The surface that the binder covered on the target, a DUF1801 domain-containing protein from Pseudomonadota, was a mostly helical face edged by loops, mixing charged side chains with nonpolar patches. The binder was a nanobody, numbered here sequentially along its chain, as is the target. All structures and binding effects were computed, so however plausible they seem, they remain predictions rather than measurements.

Target sequence: MMQMREILFQAANETPGVGNITECLKWGEPSYLPEKSGVGTTVRLAWKQKQPGRVSVFLHCQTNLVERIRGIYPDVFSFEGNRQLSVPVGAPLPEEELQHCFSMALTYHLRKKTG

Starting nanobody sequence: QVQLVESGGGLVQAGDSLRLSCAASGRTRGLHTMAWFRQAPGKEREFVAAINLSDGSTYYADSVRGRFTISKDNAKNTVNLRMNSLKSEDTAIYYCAAIKFNLDLDITDSKFLWYWGQGTQVTVSS

Here is the predicted structure of the unmutated complex.
């Protein structure tokens, strides 16, 4: 089921400044990054046998994205460590919340920074 | 998909007031900020005003501060721009724009706005 991938590409298409997305497959797990440098950070999807019934999103460990997402959506996703959030496969996906998370990652380097 | 439709433009004289409205329809859930931009002939599109839909915070370009007021009507998914003490320099096409989610992007930069209306003409004669 590729609904998660579809939501990611929808976020990329709708979020200004992201542009084209590069997809790189390693061991059957895709990673996504805006093709233009200086735009976003890598998003990895994992939906294989390691956690049956769940789809996981891995974000770059040097970002604060998982911490920020936990603050925004504490009850929507399951979180593990500072890199991973997941959702159950058998239920409707939280599409708006996932779009937000993907847009945050895909524009990570475009955002205004304090300092 | 969000559709934005502006209304209320027209021809007025300097010193007059005018009220623009922008109605949002479609998948409006998650809209974070609505804004007004304007574009005069031969110039680039510039930021005018914005309102945060969750907390009501407002932001204005220096050229309109004190003369323009942006407000929202959550029940109607409508944002209004009350323009007082209009000057000939305010002549432009006024565009409604919007962004979903708080992404910490600079909303005064038009390239980061997700949705745009068709624009409404405001002409201020001397």
């Amino acid at each position: 089921m590729m609904q998660m991938r579809e939501i990611l590409f929808q976020a990329a298409n709708e979020t200004p400044g992201v542009g084209n997305i590069t997809e790189c497959l390693k061991w059957g797990e895709p990673s996504y990054l805006p093709e233009k440098s200086g735009v976003g950070t890598t998003v990895r999807l994992a939906w294989k046998q390691k956690q049956p019934g769940r789809v996981s999103v891995f974000l770059h460990c040097q970002t604060n994205l998982v911490e920020r997402i936990r603050g925004i959506y504490p009850d929507v996703f399951s979180f593990e460590g500072n890199r991973q959030l997941s959702v159950p496969v058998g239920a409707p996906l939280p599409e708006e919340e996932l779009q937000h998370c993907f847009s945050m990652a895909l524009t990570y380097h475009l955002r205004k920074k304090t300092g | 998909q969000v559709q934005l439709v502006e209304s209320g433009g027209g021809l007025v004289q300097a010193g007059d007031s005018l009220r623009l409205s922008c109605a949002a329809s479609g998948r409006t859930r998650g809209l974070h900020t609505m804004a007004w931009f304007r574009q005069a002939p031969g110039k680039e599109r510039e930021f005018v005003a914005a309102i945060n839909l969750s907390d009501g915070s407002t932001y204005y370009a220096d050229s309109v501060r004190g003369r323009f007021t942006i407000s929202k009507d959550n029940a109607k998914n409508t944002v209004n721009l009350r323009m007082n003490s209009l000057k000939s320099e305010d002549t432009a096409i006024y565009y409604c724009a919007a962004i979903k989610f708080n992404l910490d992007l600079d909303i005064t930069d038009s390239k980061f706005l997700w949705y745009w209306g068709q624009g409404t003409q405001v002409t201020v004669s001397s």

At the start, the nanobody engaged this face through CDR3. Its Lys100 and Asp104 formed salt bridges with target Glu96 and Arg68, respectively, while its Phe101, Leu103, Leu105, Phe112 and Trp114 supplied nonpolar packing.

The first variant was p.Asn102Pro + p.Leu113Gln, both in CDR3. Asn102 had grazed target Arg68 and His100, and Leu113 had grazed target Pro16. The pair was expected to lower affinity for the target sharply, and it yielded no reliable model of the complex. Proline restricts the backbone and removes its amide hydrogen, which may have disturbed the loop, but the two mutations could not be judged separately.

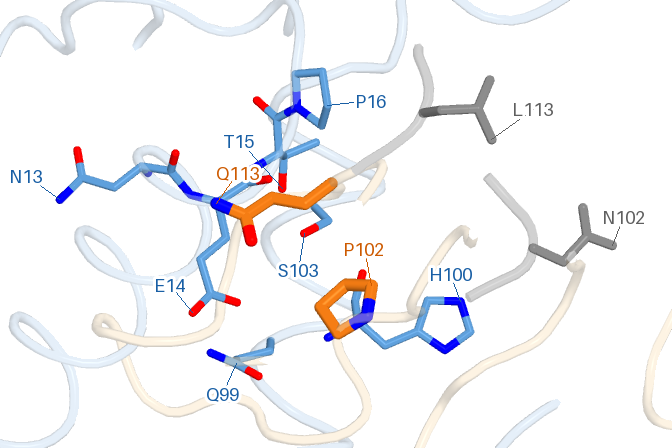
Binder p.Asn102Pro + p.Leu113Gln, overlaid on the earlier pose near target Pro16 and His100, with old side chains gray, new ones orange and target residues blue. Here and below, any dashes link polar atoms that lie close in one sampled model; some don't hold up in repeat predictions, and the text doesn't count them.

Next came p.Leu105Pro, at a CDR3 leucine that rested against target Leu110 and Arg111. Given this mutation, the binder was predicted to bind much worse. Its placement became uncertain, perhaps because a rigid proline strained the backbone beside binder Asp104, which hydrogen-bonded to the main chain of target Lys112.

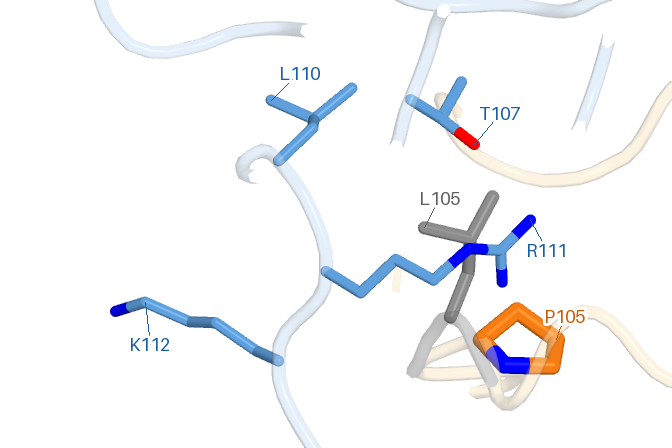
Binder p.Leu105Pro beside target Leu110, Arg111 and Lys112.

The mutation p.Asp104Asn altered that aspartate, which also held the salt bridge to target Arg68. My guess from the modelling was that it weakened binding. No dependable pose emerged. Asparagine has nearly the same shape but no charge, so the charge probably mattered at this basic patch.

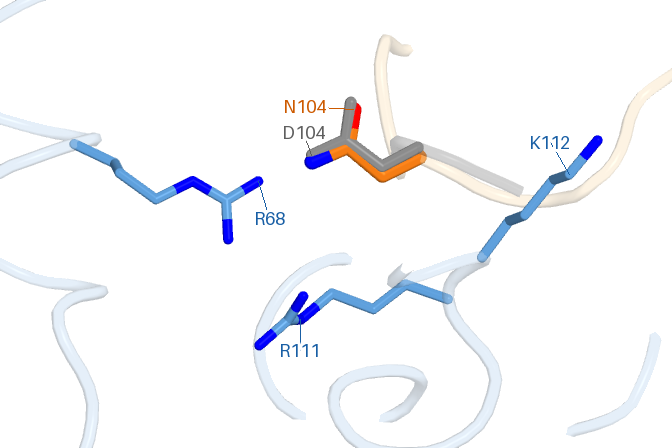
Binder p.Asp104Asn with target Arg68, Arg111 and Lys112.

In p.Phe101Leu, an aliphatic side chain replaced the CDR3 ring lying against target Gln99 and His100. Judged against the best design so far, still the starting one, it conferred greatly diminished predicted binding. The binder could not be placed with confidence. Leucine is hydrophobic too, but may have lacked the broad, flat face needed to cover this stretch of helix.

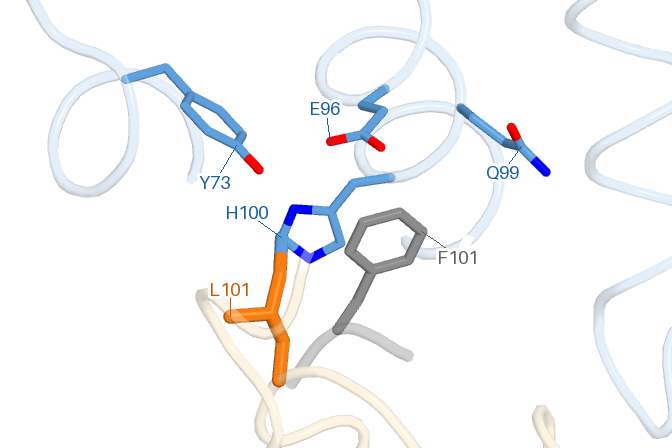
Binder p.Phe101Leu near target Glu96, Gln99 and His100.

With p.Phe101His, the same phenylalanine over target Gln99 and His100 became a smaller, more polar ring. This was expected to lower affinity, though less severely than leucine had. The pose was again unresolved. A flat ring may have preserved some of the fit, but aromatic character alone seemed insufficient.

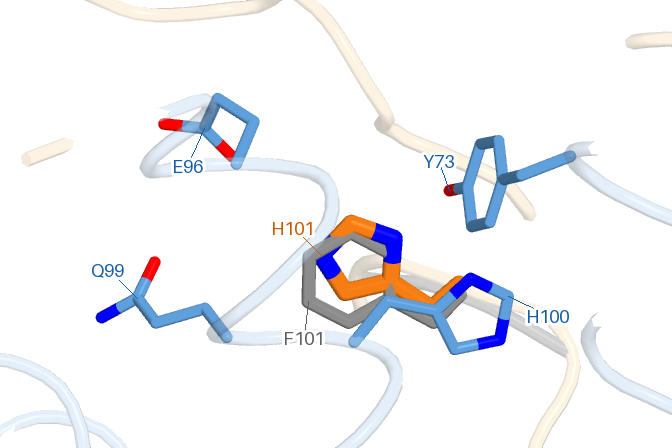
Binder p.Phe101His near target Tyr73, Gln99 and His100.

The variant p.Leu105Tyr put an aromatic side chain where leucine met target Leu110 and Arg111. With it, the binder was predicted to bind worse, and no trustworthy arrangement of the two proteins was found. The bulky, stiff ring may have been hard to accommodate there.

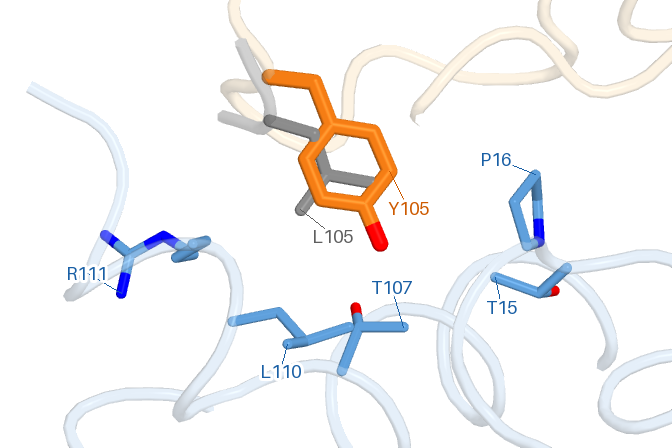
Binder p.Leu105Tyr among target Thr107, Leu110 and Arg111.

In p.Leu105Gln, that leucine against target Leu110 and Arg111 gave way to a flexible, polar residue. My reading of the prediction was that it strengthened binding, and it became the best design so far. Gln105 made no persistent contact with the target, but binder Lys100 gained a salt bridge to target Glu14 and a hydrogen bond to target Gln99. The leucine's packing thus appeared dispensable. Unlike proline or tyrosine, glutamine may have let the loop settle more favorably.

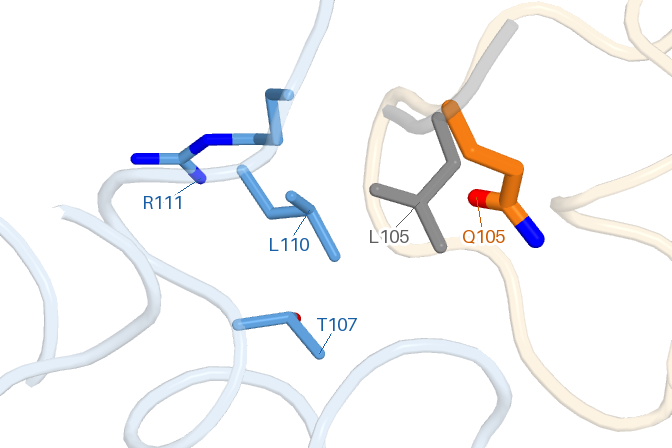
Binder p.Leu105Gln beside target Thr107, Leu110 and Arg111.

On the Gln105 background, p.Phe101Tyr added a hydroxyl to the ring that covered target Gln99 and His100. Compared with the best design so far, it conferred much poorer predicted binding. There was no credible pose to inspect, so contacts could not explain the cost of so small an addition.

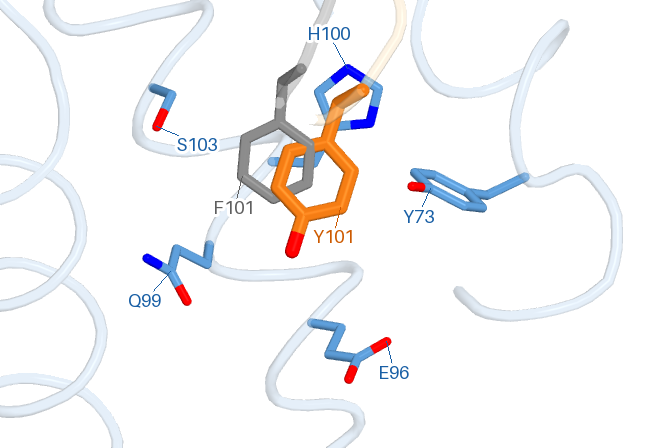
Binder p.Phe101Tyr near target Glu96, Gln99 and His100.

The combination p.Phe101Tyr + p.Leu113Val changed both the ring on target Gln99 and His100 and the leucine at the fringe of target Pro16. Together they were expected to raise affinity, and both were carried forward. Tyr101 kept the packing and added hydrogen bonds to target Gln99 and to the side chain and backbone of target Glu96. Val113 still only brushed Pro16, yet it was all that distinguished this variant from the previous one. I inferred that the shorter, branched valine shaped CDR3 so that tyrosine could reach its partners. Valine was not tested alongside Phe101.

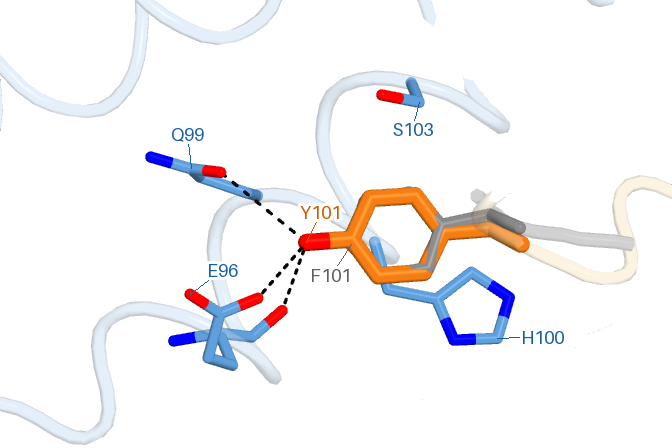
Binder p.Phe101Tyr with target Glu96, Gln99, His100 and Ser103.

In CDR1, p.Gly30Phe placed a large side chain at a position that had made no lasting contact with the target. Given this mutation, the binder was predicted to bind better, and it was retained. Phe30 packed against target Tyr73, Glu96 and Glu97. Binder Asn102 also gained a backbone hydrogen bond with target Arg68, while binder Asp104 lost a salt bridge it had by then formed with target Arg111. The likely benefit was that the ring covered unused surface, including a tyrosine and the nonpolar stems of the glutamates.

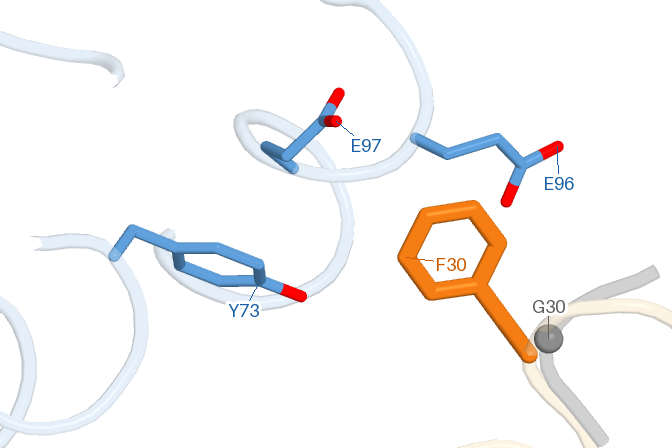
Binder p.Gly30Phe with target Tyr73, Glu96 and Glu97.

The mutation p.Asp104Val put a nonpolar residue in place of the aspartate that paired with target Arg68, leaned on Arg111 and bonded backbone to backbone with Lys112. My guess from the model was that it weakened binding severely. Val104 only skimmed Arg111. Binder Lys100 and Tyr101 lost a salt bridge and a hydrogen bond, respectively, to target Glu96, and binder Asn102 lost its bond to Arg68, although binder Arg29 picked up a salt bridge to Glu96. Removing the acidic anchor seemed to unsettle much of the loop.

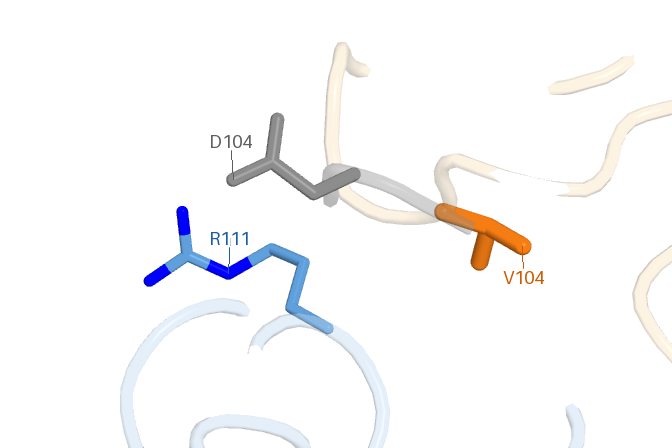
Binder p.Asp104Val near target Arg111, with the earlier binder overlaid on the new pose.

With p.Asp104Glu, the same aspartate among target Arg68, Arg111 and Lys112 was lengthened by one methylene group. Judged against the best design so far, it conferred improved predicted binding and was kept. Glu104 packed against and formed salt bridges with both arginines while preserving the backbone bond to Lys112. Binder Asn102 gave up a backbone hydrogen bond with target His100. The extra reach probably let the carboxylate serve both arginines, which neither neutral asparagine nor valine could do through charge.

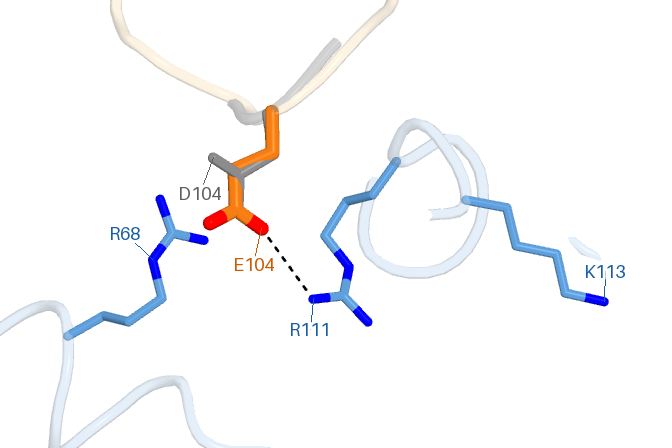
Binder p.Asp104Glu with target Arg68 and Arg111.

The pair p.Phe30Val + p.Asn102Thr replaced the CDR1 ring on target Tyr73, Glu96 and Glu97, and the CDR3 residue with a backbone hydrogen bond to target Arg68. It was expected to lower affinity greatly, and the complex could not be modelled reliably. Valine may have been too short to cover the patch, or branched threonine may have distorted the loop; this variant could not distinguish the two.

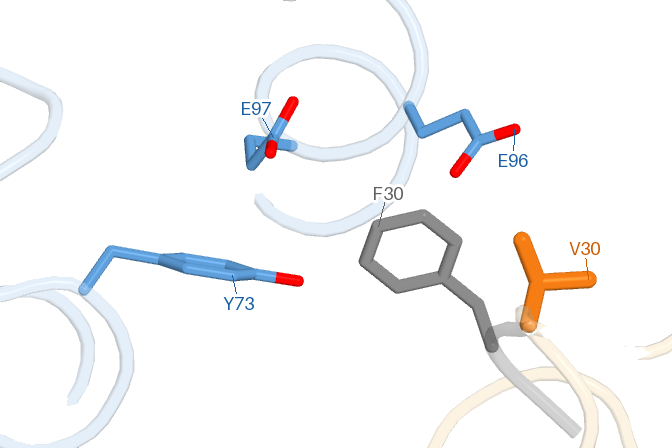
Binder p.Phe30Val near target Tyr73, Glu96 and Glu97.

In p.Leu103Ile, an isomer replaced the CDR3 leucine seated on target Ser103 and Met104. With it, the binder was predicted to bind far worse. Ile103 kept those contacts and also reached target Thr107. However, the backbone hydrogen bond of binder Asn102 switched from target Arg68 to His100, and binder Gln1 lost a hydrogen bond to target Glu14. Branching nearer the backbone may have shifted the loop, though the contacts did not fully account for so large a drop.

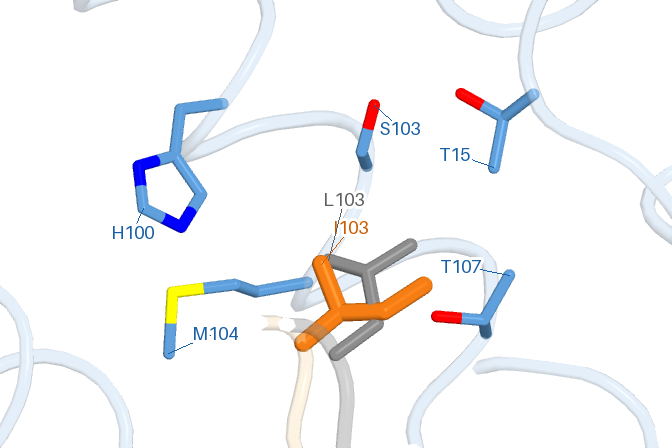
Binder p.Leu103Ile with target Ser103, Met104 and Thr107.

The mutation p.Val113Leu restored the original residue where valine lightly touched target Pro16. My reading of the prediction was that it weakened binding drastically. No convincing pose remained, just as when Tyr101 had earlier been paired with Leu113. This supported an indirect role for valine, perhaps in loop shape, since its own contact was marginal.

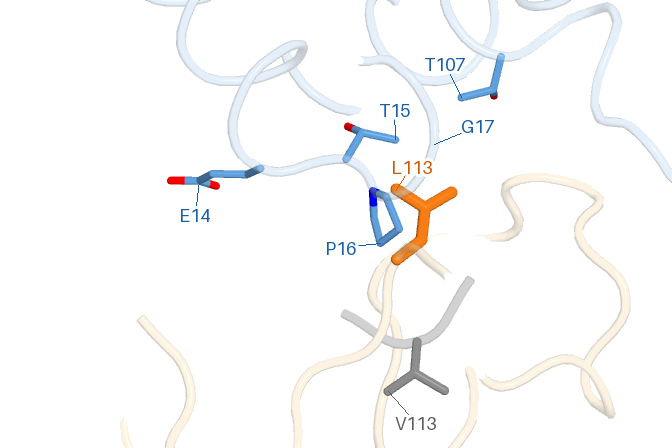
Binder p.Val113Leu, overlaid on the earlier pose near target Thr15, Pro16 and Gly17.

In p.Glu104Gln + p.Trp114Asn, amides replaced the glutamate that engaged target Arg68, Arg111 and Lys112 and the CDR3 tryptophan that lay over target Glu14, Thr15 and Pro16. Against the best design so far, the pair conferred greatly diminished predicted binding, with no well-defined placement. Losing the charge fitted the earlier results at binder position 104, but losing the broad indole could have been just as costly.

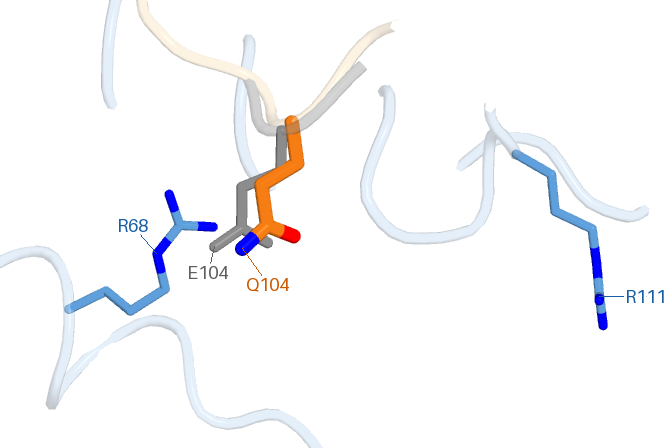
Binder p.Glu104Gln beside target Arg68 and Arg111.

The variant p.Phe30Tyr added a hydroxyl to the CDR1 ring on target Tyr73, Glu96 and Glu97. It was expected to lower affinity. Tyr30 kept its packing only with Glu96, and binder Tyr101 lost its hydrogen bond to target Gln99. The hydroxyl may have pushed the ring off the patch without finding a compensating partner.

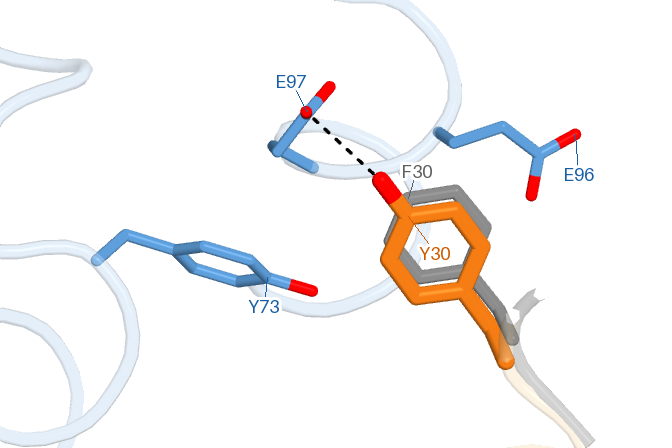
Binder p.Phe30Tyr near target Tyr73, Glu96 and Glu97.

The best design overall was therefore p.Gly30Phe + p.Phe101Tyr + p.Asp104Glu + p.Leu105Gln + p.Leu113Val. It was predicted to bind far better than the starting nanobody, with a confidently modelled interface.

Final nanobody sequence: QVQLVESGGGLVQAGDSLRLSCAASGRTRFLHTMAWFRQAPGKEREFVAAINLSDGSTYYADSVRGRFTISKDNAKNTVNLRMNSLKSEDTAIYYCAAIKYNLEQDITDSKFVWYWGQGTQVTVSS

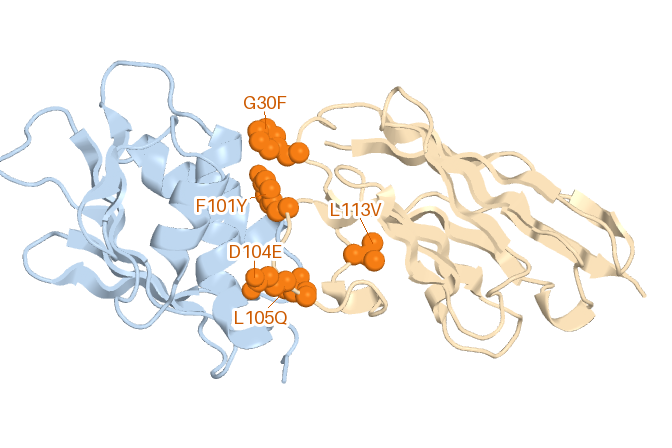
The whole final complex, with the target pale blue, the binder pale orange and side chains that differ from the start as orange spheres.

For this target, the predictions favored an acidic residue at binder position 104, preferably glutamate, to span target Arg68 and Arg111. They favored phenylalanine at binder position 30 over target Tyr73, Glu96 and Glu97, and leucine at binder position 103 on target Ser103 and Met104. At binder position 101, tyrosine offered both packing and hydrogen bonds along target Glu96, Gln99 and His100, but was favored only when accompanied by Val113. Glutamine was preferred at binder position 105 despite making no steady contact.

The modelled interface also used binder Arg27 and Lys100 to pair with target Glu96, binder Phe112 to cover target Leu110, and binder Trp114 to cover target Glu14 through Pro16, though none of these was tested alone. Within the binder, the predictions argued against a neutral residue at 104, leucine or histidine at 101, proline or tyrosine at 105, isoleucine at 103, tyrosine at 30, and leucine at 113 when Tyr101 was present.